# Exploring a nanobody interface on a bacterial tautomerase, swap by swap

Let's begin with the surface our binder covers. It belongs to a bacterial enzyme of the 4-oxalocrotonate tautomerase family, and it is mostly helical. Two stretches that lie far apart in sequence form the site, together with a few loop residues, and they present leucines and isoleucines among acidic, basic and small polar side chains.

Here is the target: MPFVNLKLVKGQTTSEQKKLIIEGITDLIVNIMGRDRNFTVITIDELEKDQWAIGGETFDHLSFEKRIVSFVNIKVSKGTTNPNEMERMMKATKELMISILGTCDETSYFIIDELNPDGWGFDGMSMSERNKG

And here is the starting nanobody: DVQLVESGGGLVQAGGSLRLSCAASGFGSNSNMVYWGRQAPGKGREWVSGIMQAVDRTYYASSVKGRFTISRDNAKNTLYLQMNNLKPEDTALYYCATIKSVRSPGSRVKQYWGQGTQVTVSS

Predicted starting complex, target first:
């Protein structure tokens, strides 16, 4: 049941690389976090050069070719993860990105966003309501 | 401290098969990714196939899926790439790689590459 936001800078990744990243992150979520593959949803947003900033600078000034950036946000219900899973996910996702892209900028944030089960859901039902069985 | 040595390359006619080997020291203990890459003359590096060790699953670039099979033998510390139905566009220097944690401040993982083994596919 996780929802994933993946943000990239337009032009830094190819369609093939995005496909491999989607496959890899999905498999990590299923096998490390024990989530249902059929309800693991990933969306990708590609931002323009002037929509991504590090230290107050956009890619008009940052090295577009050396600074390959990403942002991964994984939304899950509070109480459904543990520190071991979180650490394994962060390490494995970074290694996946490096293998596919050749590098991964050190400023690439990875968030496991634990949400109140009352405040999110799918198919018109909250996660709290789904947990009642 | 990671050593990677590829072998099994050679000249083969289109439609043929080759099996590449990568003898390694230390891969498979602390890495999440072991993989094959290739570089054709005048081209950049291309990712070919990998094993994500954290979940023990194999991945393939779409250009090789269905033709290539990656595997490993942990007892021999060896990574393999079985290449079937080879095409002239598969001609490249093939190298294995791994990502391993290091104790260096500011860098928690490092990539290691072998020197590569040449595969040439004639039509």
């Amino acid at each position: 049941m996780p929802f994933v936001n993946l943000k990239l800078v337009k032009g830094q990744t190819t369609s093939e690389q995005k496909k491999l990243i989607i496959e890899g992150i999905t498999d990590l979520i299923v096998n490390i976090m024990g989530r249902d593959r059929n309800f693991t949803v990933i969306t990708i947003d590609e931002l323009e050069k002037d929509q991504w900033a590090i230290g107050g600078e956009t890619f008009d000034h940052l090295s577009f070719e050396k600074r390959i950036v990403s942002f991964v946000n994984i939304k899950v219900s509070k109480g459904t993860t543990n520190p071991n899973e979180m650490e394994r996910m962060m390490k494995a996702t970074k290694e996946l990105m490096i293998s596919i892209l050749g590098t991964c900028d050190e400023t690439s944030y990875f968030i496991i966003d634990e949400l109140n089960p009352d405040g999110w859901g799918f198919d018109g039902m909250s996660m709290s309501e789904r947990n009642k069985g | 401290d990671v050593q990677l040595v590829e072998s099994g390359g050679g000249l083969v006619q289109a439609g043929g098969s080759l099996r590449l080997s990568c003898a390694a020291s230390g891969f498979g203990s602390n890495s999440n990714m072991v993989y094959w890459g290739r570089q054709a003359p005048g081209k950049g590096r291309e990712w070919v196939s990998g094993i994500m060790q954290a979940v023990d699953r194999t991945y393939y670039a779409s250009s090789v899926k269905g033709r290539f099979t990656i595997s490993r033998d942990n007892a021999k510390n060896t990574l393999y790439l079985q290449m079937n139905n080879l095409k002239p566009e598969d001609t490249a220097l093939y190298y294995c790689a791994t990502i391993k944690s290091v104790r260096s401040p500011g860098s928690r993982v490092k990539q290691y590459w072998g020197q590569g083994t040449q595969v040439t596919v004639s039509s």

Residues are numbered sequentially along each chain, with no antibody numbering scheme. Every structure and every verdict on binding here is a prediction from a modelled interface, with nothing measured. Each trial starts from the best design so far and is judged against it.

## Trial 1: N32F

We start in CDR1, the first of the nanobody's binding loops, where swapping Asn32 for phenylalanine is predicted to be harmful. A small polar amide becomes a large aromatic ring, but neither version can be placed reliably on the target, so we have no contacts to explain the result. We keep the starting design.

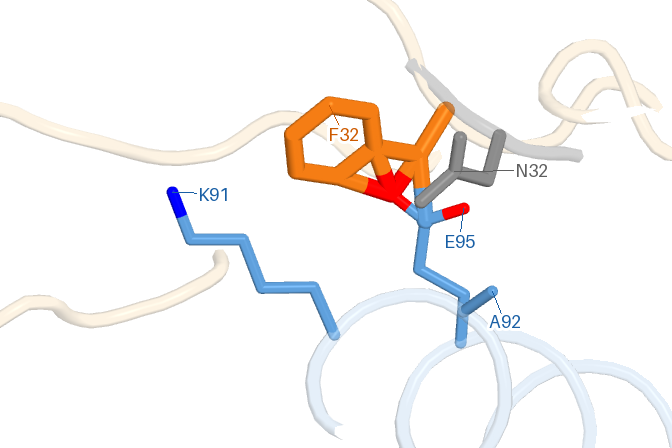
The N32F swap, with the old side chain in gray, the new one in orange, and target residues Lys91, Ala92 and Glu95 in blue. Here and below, any dashes link polar atoms that lie close in one sampled model; the text goes by what most predictions agree on, which may be fewer bonds.

## Trial 2: N32D

What about aspartate at the same position? This swap is also predicted to be harmful. It preserves the rough shape of asparagine and adds a negative charge, but with the binding mode still uncertain, we can't say what that charge meets. Asn32 stays.

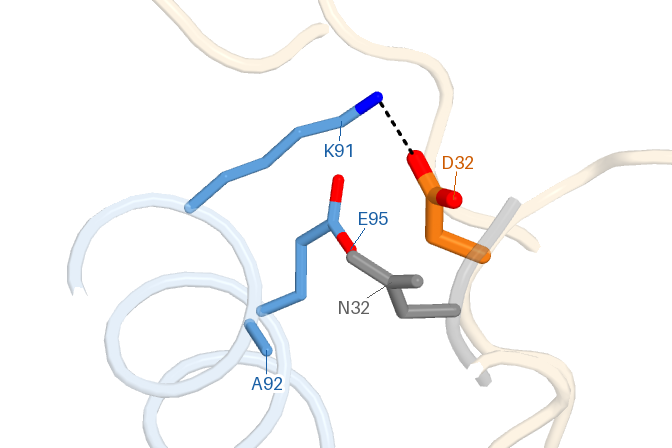
The N32D swap beside target residues Lys91, Ala92 and Glu95.

## Trial 3: I99V

Now we move to CDR3 and shorten the binder's Ile99 to valine, a change predicted to be helpful. Where the isoleucine design has no dependable placement, we now get a pose we can read, with Val99 resting against the target's Glu95 and Ile98.

Both side chains are hydrophobic and branch near the backbone, and they differ by just one carbon. A reasonable inference is that space is tight here and the smaller one lets the loop settle. We carry Val99 forward.

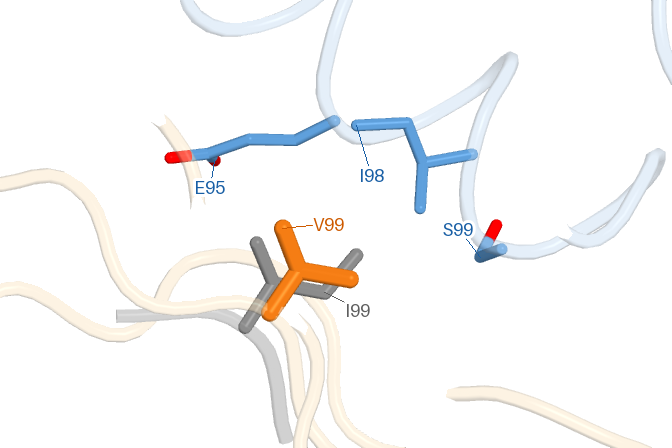
The I99V swap with the target's Glu95, Ile98 and Ser99.

## Trial 4: Q111L

Further along CDR3, Gln111 becomes leucine, and the prediction is that this helps. The glutamine lies against the target's Ile98, while the leucine lies against Gly102, in a target loop. Glycine leaves its backbone accessible, and a nonpolar side chain may cover it without the cost of pulling an amide out of water. Leu111 joins the best design so far.

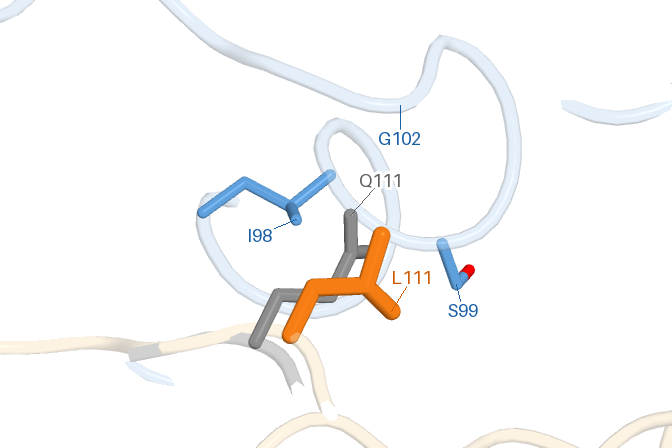
The Q111L swap near target residues Ile98, Ser99 and Gly102.

## Trial 5: V55I

Over in CDR2, replacing Val55 with isoleucine is predicted to be harmless, leaving things about level. Either side chain sits against the target's Asp27, Leu28 and Asn31, so the extra carbon finds no new partner. Nearby, the binder's Arg57 stops packing against Asp27, with no evident net cost. Since nothing is gained, we keep valine.

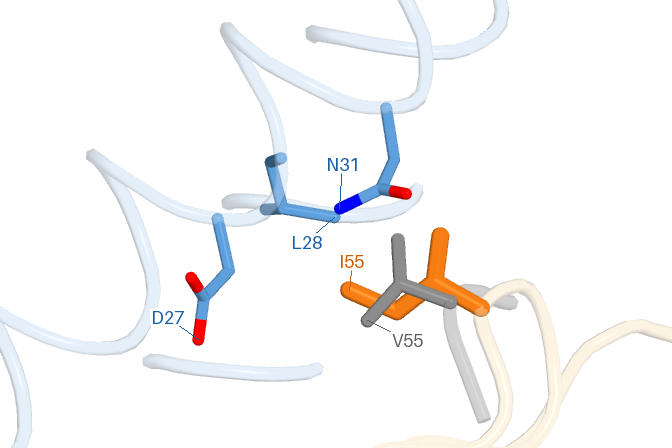
The V55I swap alongside Asp27, Leu28 and Asn31 of the target.

## Trial 6: R57Y/S101E

Here two swaps arrive together, Arg57 to tyrosine in CDR2 and Ser101 to glutamate in CDR3, and the pair is predicted to be very harmful. Beforehand, Arg57 leans on the target's Asp27 and forms a salt bridge with it, although it also lies near the target's positive Arg37. Ser101 only grazes the target's Lys91 and Glu95. Afterwards, the nanobody has no reliable pose.

Losing the salt bridge could be responsible, and so could bringing a new negative charge toward Glu95. This trial can't separate the two, and we keep neither swap.

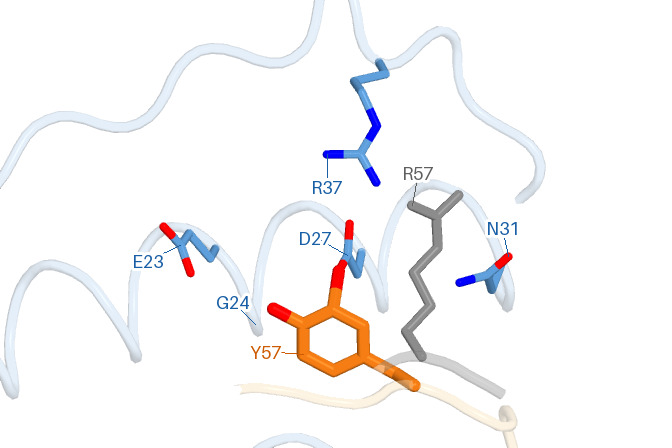
The R57Y swap with target residues Glu23, Gly24, Asp27, Asn31 and Arg37.

## Trial 7: M52S

Serine in place of Met52, in CDR2, is predicted to do a great deal of harm. The methionine stretches across the target's Gly24 and Leu28, and with serine the complex can no longer be modelled with confidence. A glycine in a helix leaves a shallow hollow that a long, flexible, nonpolar side chain can fill. Serine is probably too short and too polar for that job, so Met52 remains.

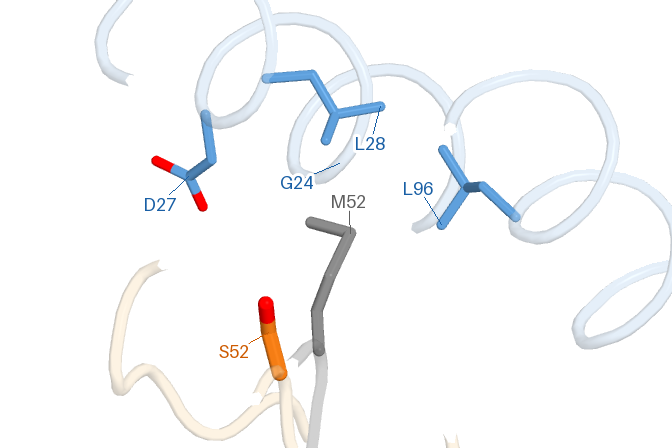
The M52S variant laid onto the earlier design's pose, with the target's Gly24, Asp27, Leu28 and Leu96.

## Trial 8: V55A

We return to the binder's Val55 and trim it to alanine, which is predicted to be severely harmful. Valine touches the target's Asp27, Leu28 and Asn31, whereas the alanine variant has no trustworthy placement at all. Recall that isoleucine is tolerated here. Together, these results suggest that the position needs at least a valine's worth of nonpolar bulk, and we keep Val55.

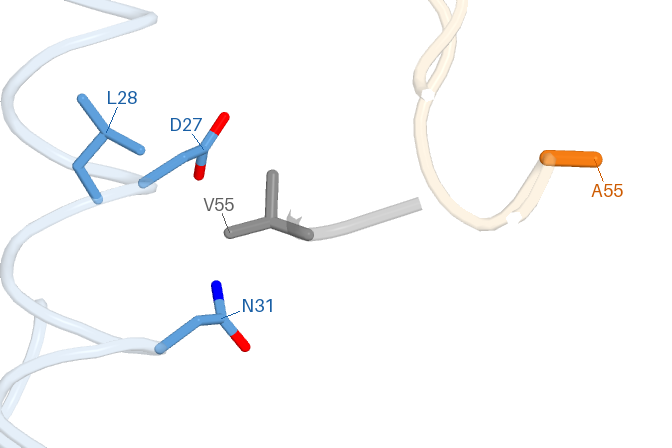
The V55A variant superimposed on the earlier design's pose, with target residues Asp27, Leu28 and Asn31.

## Trial 9: V109L

Back in CDR3, lengthening Val109 to leucine is predicted to be helpful. Valine contacts the target's Lys94 and Ile98. Leucine keeps both and reaches Glu95 as well, and the binder's Met33 now also rests against Glu95.

Why would leucine suit such charged neighbours? Lysine and glutamate carry their charges at the ends of hydrocarbon stems, and the longer side chain plausibly covers more of those stems. We take Leu109 forward.

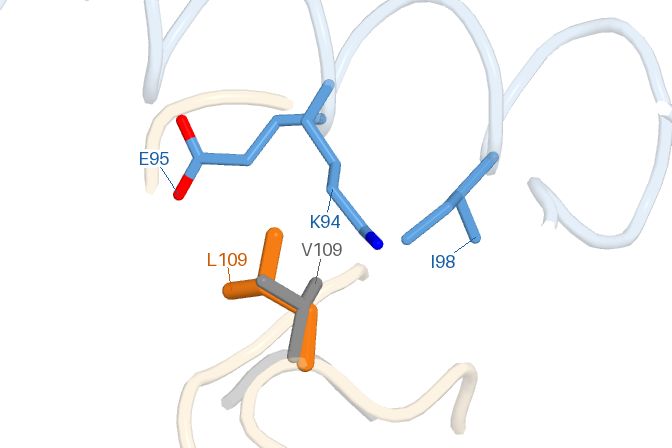
The V109L swap next to the target's Lys94, Glu95 and Ile98.

## Trial 10: N30D/G106R

Next, Asn30 in CDR1 becomes aspartate while Gly106 in CDR3 becomes arginine. Together they are predicted to be helpful. Neither original residue has a consistent contact with the target. Now Asp30 brushes the target's Lys91, and the binder's Arg106 forms a salt bridge with the target's Glu106.

Each new charge thus lies near an opposite one. The salt bridge is the more visible explanation, but neither swap is tested alone, so the credit belongs to the pair. Both stay in.

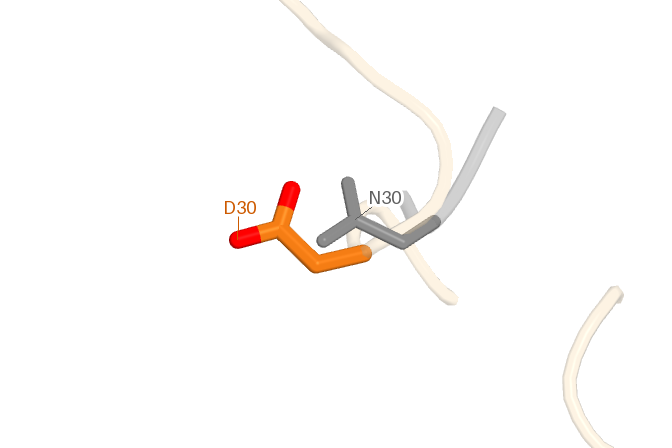
The N30D swap, with no target residue close enough to be drawn.

## Trial 11: Y35H

Exchanging Tyr35 of CDR1 for histidine comes out as helpful in the prediction. Both rings lie against the target's Ser99 and hydrogen-bond to it, with tyrosine using that residue's backbone. Now notice the binder's framework residue Trp47, which gains a hydrogen bond to the Ser99 backbone and packing against the target's Ile100.

The smaller ring may be making room for the tryptophan, in which case part of the benefit comes through a neighbour. His35 enters the best design so far.

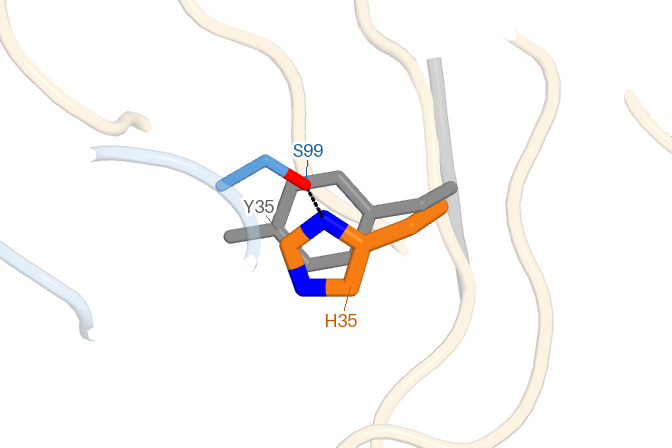
The Y35H swap with Ser99 of the target.

## Trial 12: V99W

Suppose we put tryptophan in place of Val99 in CDR3. The predicted harm is large. Valine nestles against the target's Glu95, Ile98 and Ser99, while tryptophan, for all its size, retains only Glu95. The binder's Leu111 also loses its contact with the target's Gly102. It looks as though the bulky ring props the loop away from the surface, and we stay with valine.

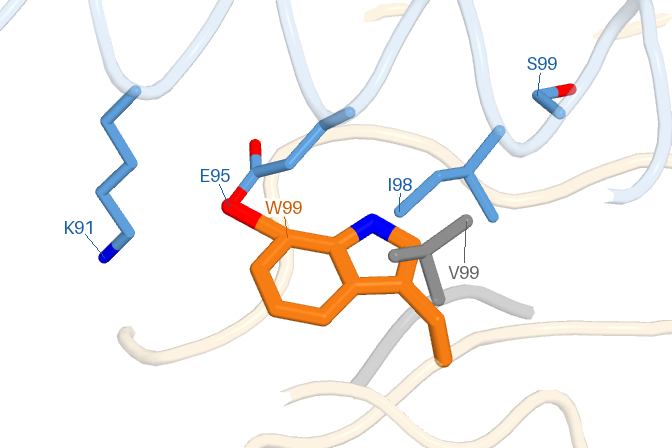
The V99W swap among target residues Lys91, Glu95, Ile98 and Ser99.

## Trial 13: V99L

Leucine at that same position is predicted to be harmful too, though less so than tryptophan. It holds on to the target's Glu95 and Ile98 but gives up Ser99. Elsewhere, the binder's Asn32 gains a backbone hydrogen bond to Glu95, while its Leu109 comes away from the target's Lys94.

Isoleucine, leucine and tryptophan have now each fared worse than valine, which supports the idea of a small space. Val99 stays.

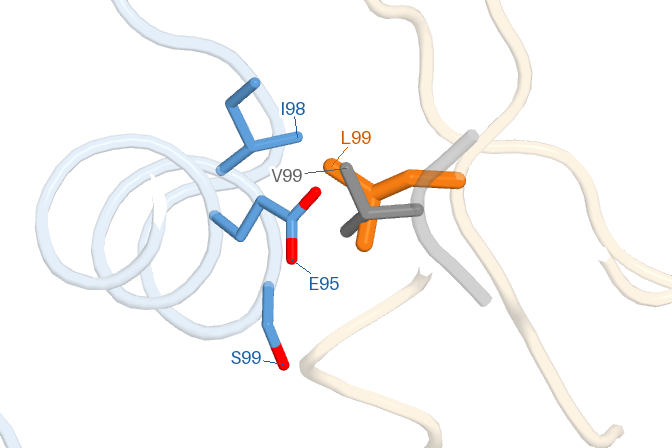
The V99L swap beside the target's Glu95, Ile98 and Ser99.

## Trial 14: N32D

The swap of Asn32 to aspartate comes up again in CDR1, and on this design it is predicted to be harmless, with essentially no change. Asparagine touches the target's Glu95 and hydrogen-bonds to it. Aspartate makes a salt bridge with the target's Lys91, rests against Ala92 and Glu95, and forms a backbone hydrogen bond to Glu95. The binder's Asp30 and Met33 add backbone hydrogen bonds to Lys91 and Glu95, respectively.

But the new negative charge also sits close to that of Glu95, and repulsion may cancel those gains. We keep Asn32. Compare this with trial 2, and you see that a swap's predicted effect depends on the design around it.

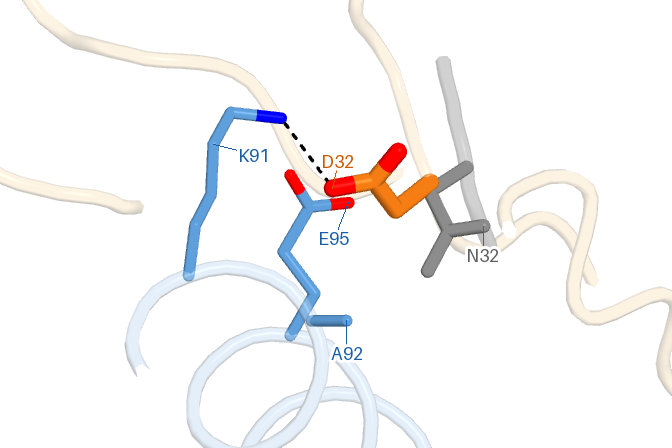
The N32D swap with Lys91, Ala92 and Glu95 of the target.

## Trial 15: N32Q/M52V

Now Asn32 becomes glutamine in CDR1 and Met52 becomes valine in CDR2, a combination predicted to be strongly harmful. Glutamine still touches the target's Glu95 and adds Lys91, but asparagine's hydrogen bond to Glu95 gives way to a backbone one. The binder's Met33 gains a backbone hydrogen bond there too. Meanwhile, valine gives up methionine's packing on the target's Gly24 and Leu28, and only skims Leu28 and Leu96.

Lost reach at position 52 would agree with the serine result, although we can't rule out a cost from glutamine. Both swaps are dropped.

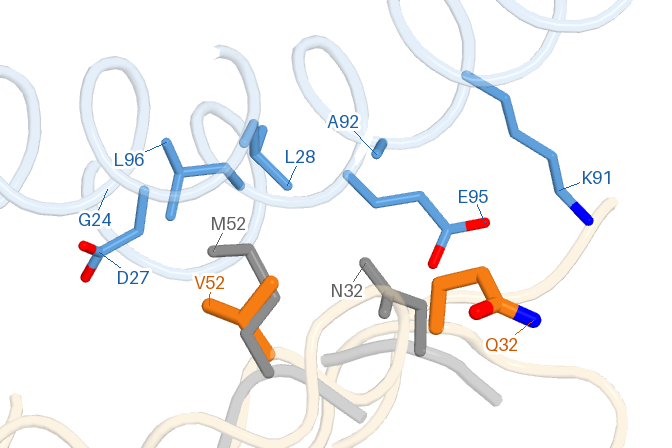
The N32Q/M52V swaps with target residues Gly24, Asp27, Leu28, Lys91, Ala92, Glu95 and Leu96.

## Trial 16: V55K

With lysine replacing Val55 in CDR2, the predicted effect is harmful. Valine's packing against the target's Asp27, Leu28 and Asn31 shrinks to a glancing touch on Asn31. You might expect lysine to pair with Asp27, but no salt bridge appears. The binder's Met52 picks up a contact with Asp27, while its Met33 loses one with the target's Glu95. A flexible, charged chain seems a poor substitute for compact nonpolar bulk, so valine stays.

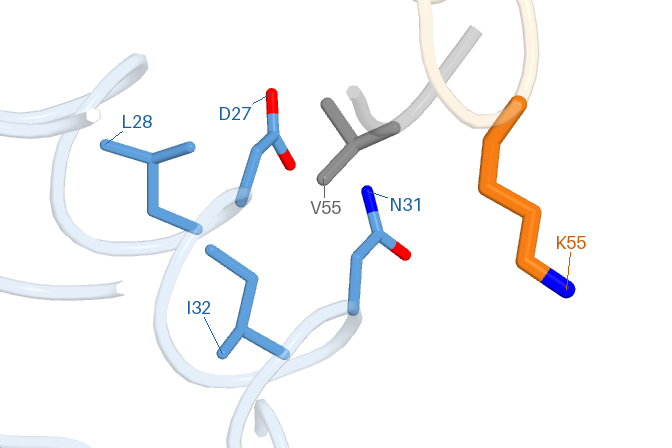
The V55K swap near the target's Asp27, Leu28, Asn31 and Ile32.

## The resulting design: N30D/Y35H/I99V/G106R/V109L/Q111L

The best design overall is the one from trial 11. It is predicted to be far better than the start, and its interface is modelled with confidence.

Here is its sequence: DVQLVESGGGLVQAGGSLRLSCAASGFGSDSNMVHWGRQAPGKGREWVSGIMQAVDRTYYASSVKGRFTISRDNAKNTLYLQMNNLKPEDTALYYCATVKSVRSPRSRLKLYWGQGTQVTVSS

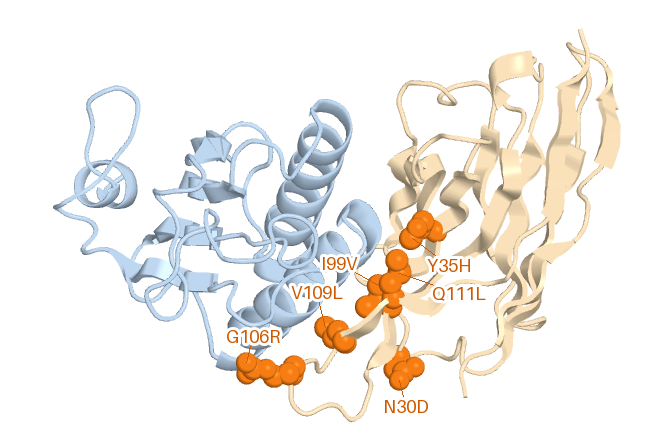
The whole final complex, with the target in pale blue, the binder in pale orange, and side chains that differ from the start as orange spheres.

## What this target wants from a binder

Along the target's stretch from Glu23 to Asn31, the predictions favor nonpolar side chains with enough reach: methionine at binder position 52, and valine or isoleucine at 55. The binder's Arg57 and Tyr59 both contact the target's Asp27, and its framework Ser62 hydrogen-bonds to Glu16 and Lys19, though no trial isolates these three.

Along the target's stretch from Lys94 to Gly102, they favor a compact valine at binder position 99, leucines at 109 and 111, and histidine at 35, with Met33 and Trp47 in support. Position 32 accepts asparagine or, in the later design, aspartate. Asp30 and Arg106 are favored as a pair, each near an opposite charge on the target.

The predictions argue against going larger than valine at 99, shortening Met52, putting alanine or lysine at 55, and combining R57Y with S101E. Above all, they favor matching each side chain to the room available, since the same valine-to-leucine swap is predicted to help at 109 and harm at 99.